Editing a minibinder against holo-[acyl-carrier-protein] synthase from Verrucomicrobiae

Target sequence: MIFGTGIDIIDVARIGRVHSRWGEKFLNKFLRPDEIKYCQQQADPSPSIAARFAGKEAVSKAFGTGIGEKLNWHDLEIVHHERGRPMVRLHGKAKVLLMELGGKSVHISLSHSDGQAAAMAVLEG

Starting binder: MTEEEIDDAALFFYAIAASDDVDESEFEEFLEFLEKYGEEIFPDSDKAAAALALLKRYEERNQ

In silico complex, binder last:
């Protein structure tokens, strides 16, 4: 059963400019260390950074909470495996929230073009 | 600041406002930014809620 859905779109260039200006200070606010490593291994990190920002926004919308007190940036981790599609791993408050809602799993889909990154999320219960 | 620079700063400060680990200098920069641009830049209620949560945490810390 679908308990919630979320979608988000963000400019890759805007993410790139913010990253250029504030550096790791920006990345550390919303990415976990392994996500930063993944993004920085790319020739251009901006698309993967943008996709993760949009992904976490989309997941927060699927939960119905937004990012804040009940569900924080670092409670969510976008994991990208060589053979599989991207997945979201839940930590801390996100695990608690899933259980409180009677949810089963969260699914994501990520995409980007030259200019924008998009993400959708489905909360399944 | 240009409109683009203001919009870029809004993204950065939104990420900070929604974060659990905000330091004192970041919080002060955020308050200054909100004072100058807040109503024009955070029309989305979710982002406004994150900004309020940060302000409440700051107030509790400074009791």
């Amino acid at each position: 059963m679908i308990f919630g859905t979320g979608i988000d779109i963000i400019d890759v260039a805007r993410i790139g400019r913010v990253h250029s200006r504030w550096g790791e200070k920006f990345l550390n606010k919303f990415l976990r260390p392994d996500e930063i490593k993944y993004c920085q291994q790319q020739a251009d990190p901006s698309p993967s950074i943008a996709a993760r920002f949009a992904g976490k926004e989309a997941v927060s919308k699927a939960f119905g909470t937004g990012i804040g007190e009940k569900l924080n940036w670092h409670d969510l981790e976008i994991v990208h495996h060589e053979r599989g599609r991207p997945m979201v791993r839940l930590h801390g408050k996100a695990k608690v929230l899933l259980m409180e809602l009677g949810g089963k799993s969260v699914h994501i889909s990520l995409s980007h073009s030259d200019g924008q990154a998009a993400a959708m999320a489905v909360l399944e219960g | 600041m240009t409109e683009e620079e203001i919009d870029d700063a809004a993204l950065f400060f939104y990420a900070i406002a929604a974060s659990d680990d905000v330091d004192e200098s970041e919080f002060e920069e955020f308050l200054e930014f909100l004072e100058k641009y807040g109503e024009e830049i955070f029309p989305d209620s979710d982002k406004a809620a994150a900004a309020l949560a940060l302000l409440k945490r700051y107030e509790e810390r400074n009791q």

Every structure and outcome here reflects a computational prediction of the interface, and none is a laboratory measurement.

What does the binder edit A18→G do? Result: It is predicted to be beneficial, and this candidate becomes the best design so far. Alanine rested against target I67 and W73, whereas glycine hydrogen-bonds through its backbone to N72 and W73. Binder Y14, S19 and D20 also gain hydrogen bonds, so removing the methyl group may let the end of the first helix settle closer.

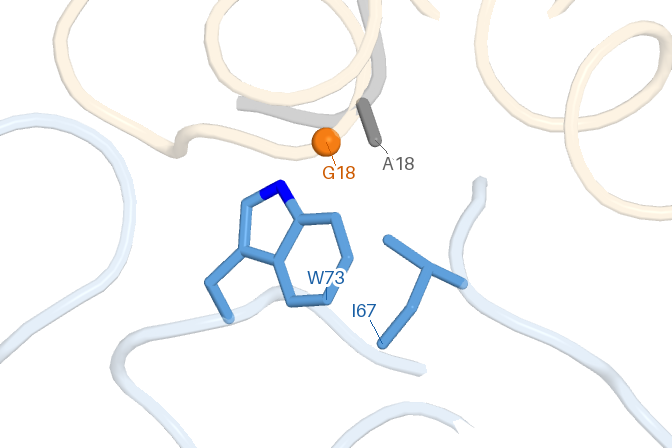
A18→G with target I67 and W73, showing the old side chain in gray, the new in orange and target residues in blue. Throughout, dashed lines are the polar contacts of just the one model drawn; the text follows the consensus of the predictions, so the two can differ.

With G18 in place, how does D21→N fare? Result: The edit is predicted to be neutral and is not kept. Both loop residues hydrogen-bond to target K29 through the backbone, which suggests the charge matters little.

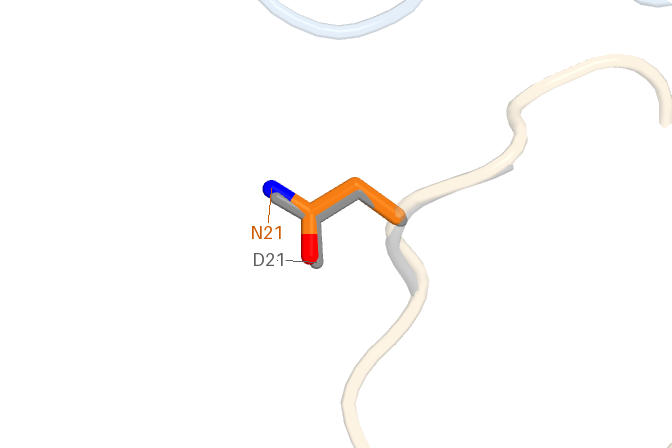
D21→N, with no target residue near enough to draw.

What follows from L11→N/D20→P? Result: The pair is predicted to be strongly deleterious, and the binder can no longer be placed reliably. L11 lay among target I10, R14, I15, V18, F26 and F53, a mostly oily patch ill suited to asparagine. Proline removes D20's hydrogen bond to target H74 and constrains the loop. Either edit could be responsible.

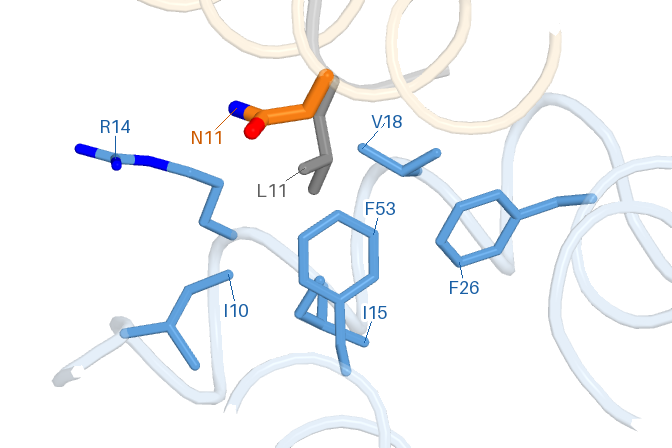
L11→N with target I10, R14, I15, V18, F26 and F53.

And D20→G alone? Result: This candidate is predicted to bind more weakly. Aspartate lay against target N72 and H74 and hydrogen-bonded to the latter, while glycine only grazes N72. Binder S19 also loses its bond to target K29, so D20 probably helps anchor the loop.

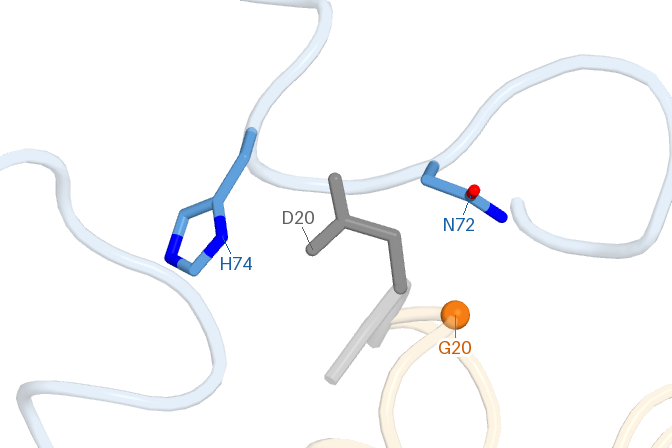
D20→G with target N72 and H74.

How does E4→Q/F12→Y compare? Result: The combination is predicted to be neutral and is set aside. Glutamine replaces a salt bridge to target R17 with a hydrogen bond. Tyrosine gives up contact with target K25 but keeps a ring against W22 and F26, so both edits preserve similar chemistry.

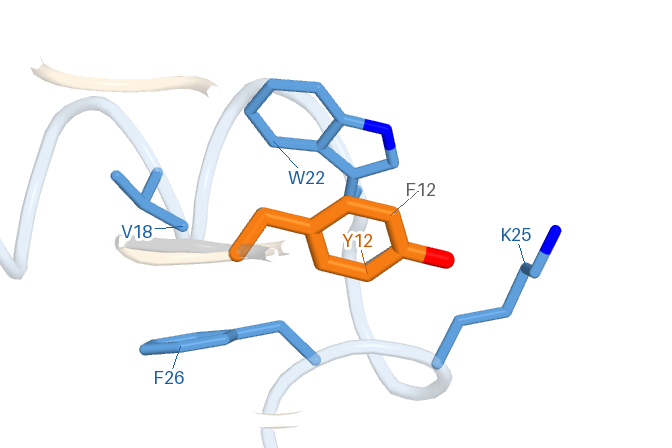
F12→Y with target V18, W22, K25 and F26.

What about F12→L/Y14→M? Result: Weaker binding is predicted. Leucine still reaches target W22 and F26 but not K25. Methionine keeps the contact with target F53, yet loses tyrosine's packing against E57 and W73 and, lacking a hydroxyl, its hydrogen bond to E57. The cost cannot be divided between the edits.

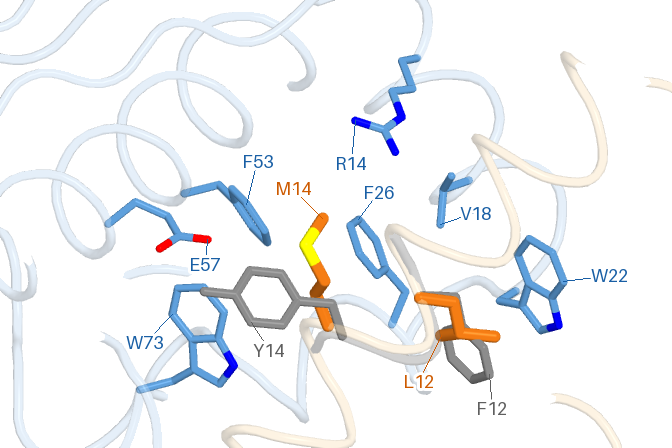
F12→L/Y14→M with target R14, V18, W22, F26, F53, E57 and W73.

What is the effect of F12→G/D20→E? Result: The candidate is predicted to bind much more weakly. Glycine leaves target W22 and F26 nearly untouched and may loosen the helix. The longer glutamate forms a salt bridge with target K93, but loses H74 and approaches the like-charged D75. Both edits may contribute.

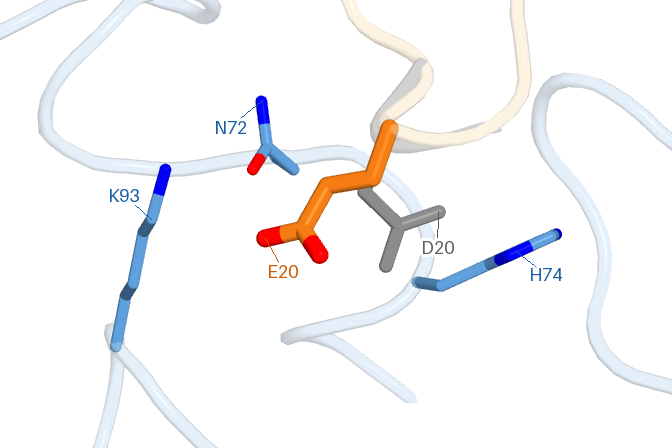
D20→E with target N72, H74 and K93.

Does I16→L/A53→Y make a difference? Result: The pair is predicted to be neutral and is not adopted. Leucine leans on target K29 as isoleucine did. In the third helix, tyrosine meets the same target residues as alanine, G68 and E69, so its bulk apparently adds little.

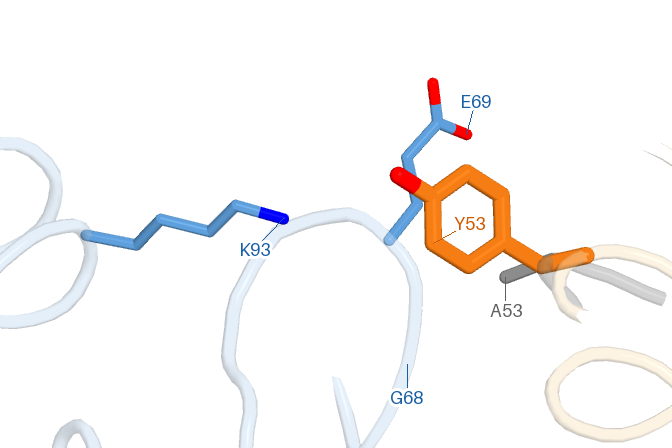
A53→Y with target G68, E69 and K93.

How does the loop respond to S19→E? Result: The edit is predicted to be strongly deleterious. Serine hydrogen-bonded to the backbone of target K29. Glutamate bonds to W73 and H74 instead, and binder D20 slips off target N72. The longer side chain seems to rearrange the loop, and its new bonds do not compensate.

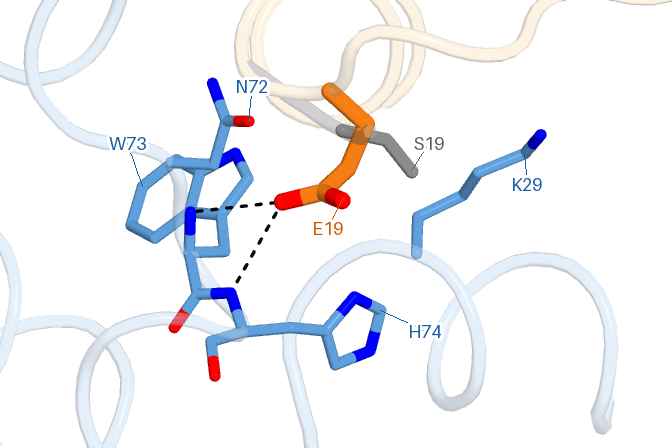
S19→E with target K29, N72, W73 and H74.

What comes of M1→S/D46→S? Result: The prediction is neutral, and neither edit is kept. M1 only brushed target R21, and S1 makes no lasting contact. D46 had no stable partner, and S46 merely skims target I67, so little is exchanged.

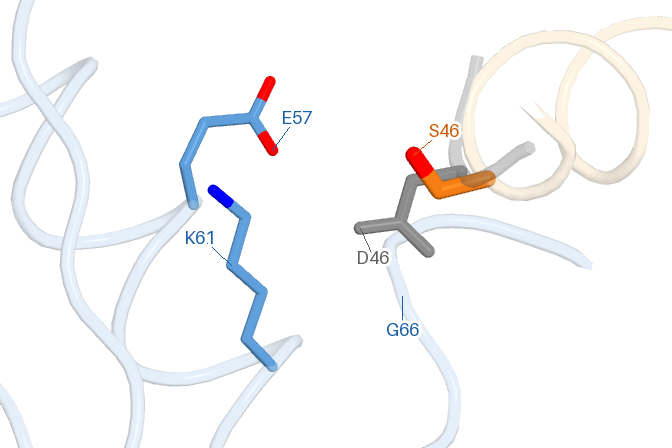
D46→S with target E57, K61 and G66.

How does D8→S/E26→D fare? Result: This candidate is predicted to bind more weakly. Serine loses D8's salt bridge to target R17 and most of its packing against R17 and V18. In the second helix, D26 keeps the salt bridge to target K29 and adds one to K25. Position 8 is thus the likelier cause, though it is not tested alone.

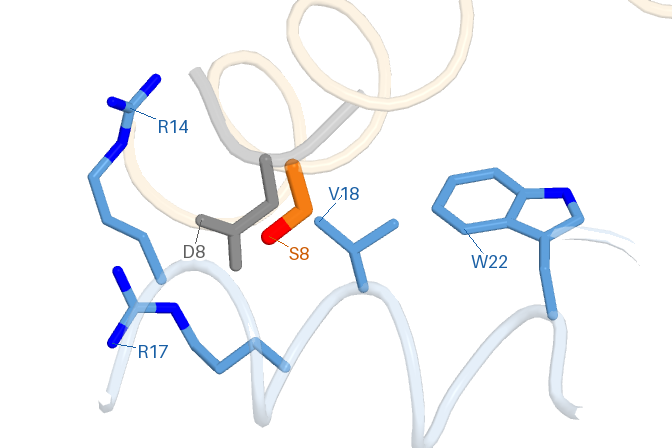
D8→S with target R14, R17, V18 and W22.

What happens with F12→V? Result: It is predicted to be deleterious. Valine touches target V18 and W22 but falls short of K25 and F26, and binder A9 loses W22. A short, branched side chain probably fills this aromatic patch less well than a ring.

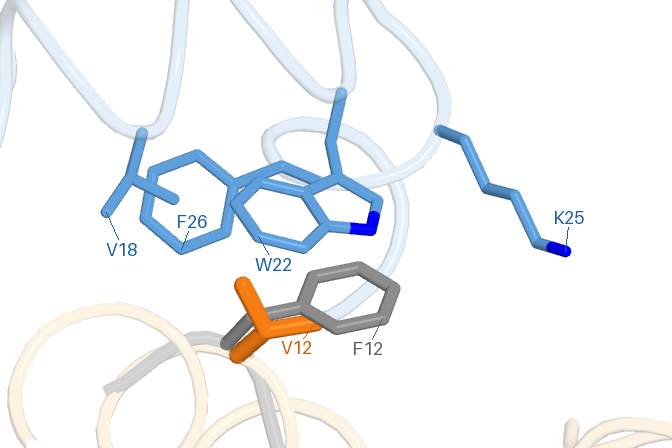
F12→V with target V18, W22, K25 and F26.

And I16→A? Result: Binding is predicted to weaken. Alanine still touches target K29, but binder G18 loses its hydrogen bond to target N72. A larger side chain against the lysine's hydrocarbon stem may hold the helix end in position.

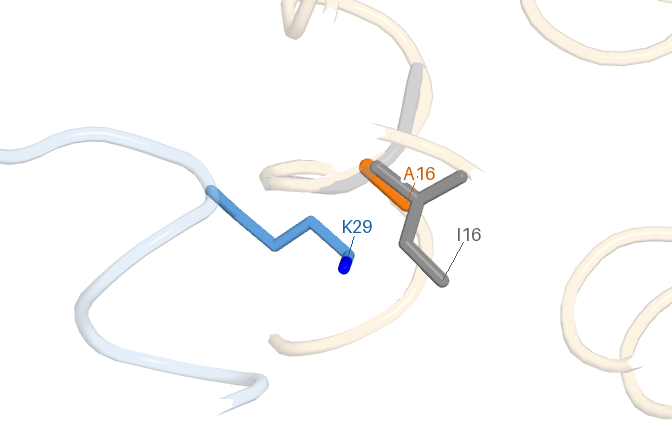
I16→A with target K29.

What does F12→Y/P43→G do? Result: The candidate is predicted to bind much more tightly and becomes the best design so far. Tyrosine lies against target W22 and F26, without phenylalanine's K25 contact, and neither residue at position 43 holds any steady contact with the target. The contacts do not explain the gain. Since F12→Y was neutral alongside E4→Q, glycine may help by relaxing the binder's second helix, but no candidate isolates it.

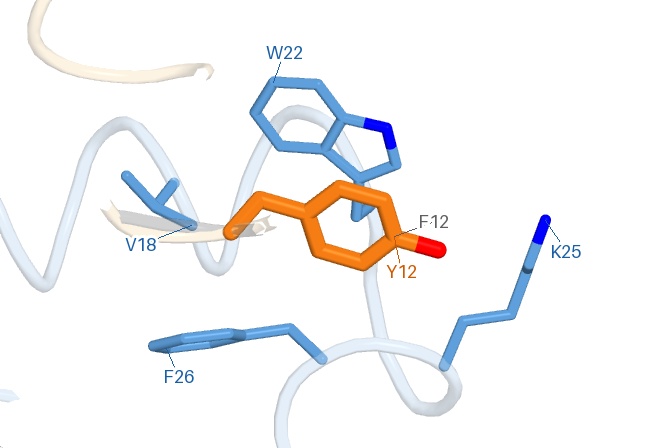
F12→Y with target V18, W22, K25 and F26.

With G18, Y12 and G43 carried forward, how does L11→I compare? Result: It is predicted to be neutral, so leucine stays. Isoleucine retains target R14, V18 and F53 and trades I10 and I15 for F26. The patch appears to accept either hydrophobic shape.

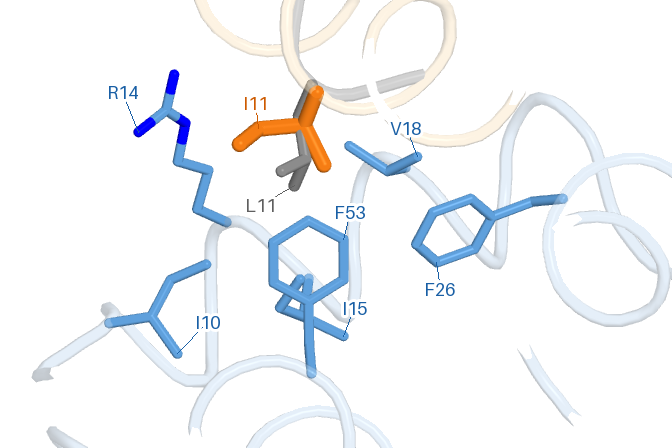
L11→I with target I10, R14, I15, V18, F26 and F53.

What does I16→A do in this background? Result: Much weaker binding is predicted. Contact with target K29 persists, but binder G18 and D20 both lose their hold on target N72. This again suggests that bulk at position 16 supports the neighboring loop.

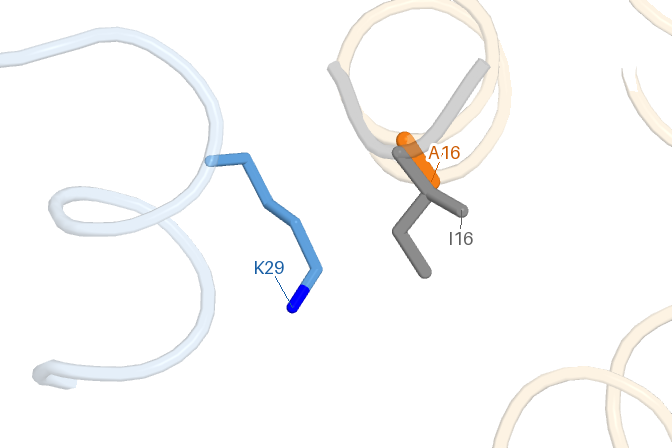
I16→A with target K29.

And D21→N in the same background? Result: The edit is predicted to be neutral and is left out. The backbone hydrogen bond to target K29 survives, as it needs no particular side chain.

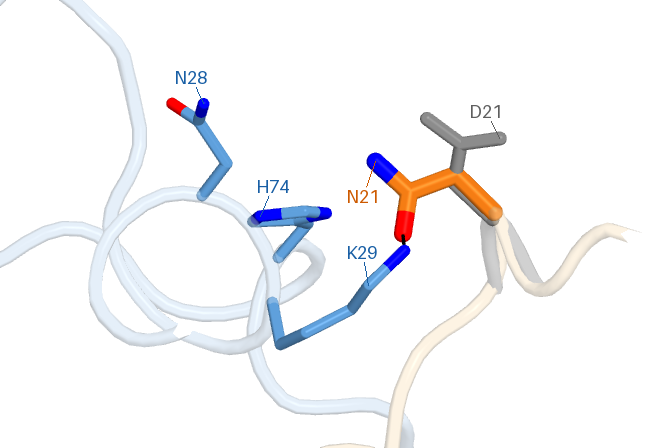
D21→N with target N28, K29 and H74.

What is the effect of R57→M? Result: It is predicted to be strongly deleterious. Arginine only grazed target N72, and methionine has no lasting partner. However, binder A50 loses both its packing and its backbone hydrogen bond with target I67. Arginine may help position the third helix, though its own target contact does not explain so large an effect.

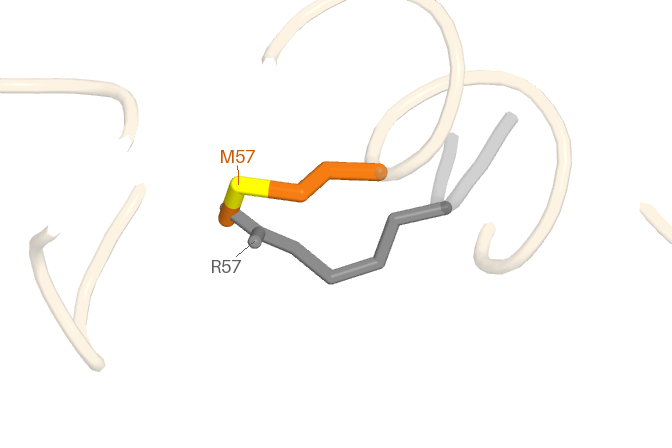
R57→M, with the old binder overlaid on the new pose and no target residue near enough to draw.

The best design overall carries F12→Y/A18→G/P43→G. It has a confidently modelled interface and is predicted to bind much more tightly than the starting binder.

Final binder: MTEEEIDDAALYFYAIAGSDDVDESEFEEFLEFLEKYGEEIFGDSDKAAAALALLKRYEERNQ

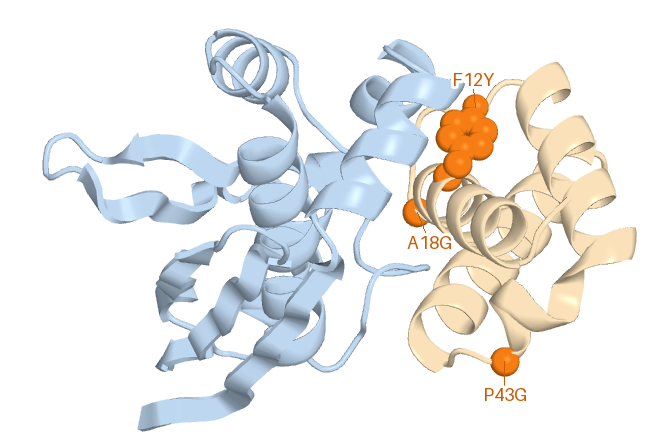
The final complex, with the target in pale blue, the binder in pale orange and side chains that differ from the start as orange spheres.

The predictions favor a first helix with leucine or isoleucine at position 11 against target V18 and F53, an aromatic ring at 12 against W22 and F26, and a sizable aliphatic residue at 16 against K29. Glycine at 18 suits the close backbone approach to target N72 and W73. The loop does best with short polar side chains: S19 for target K29, and D20 for N72 and H74.

The predictions also favor keeping R57 and, on evidence from paired edits only, Y14 facing target E57 and W73, D8 facing R17, and glycine at 43. Binder positions 1, 4, 21, 46 and 53 appear tolerant of the edits tried. They argue against shrinking 12 or 16, lengthening 19, stripping the side chain from 20 or putting methionine at 57, and less conclusively against a polar residue at 11 or proline or glutamate at 20.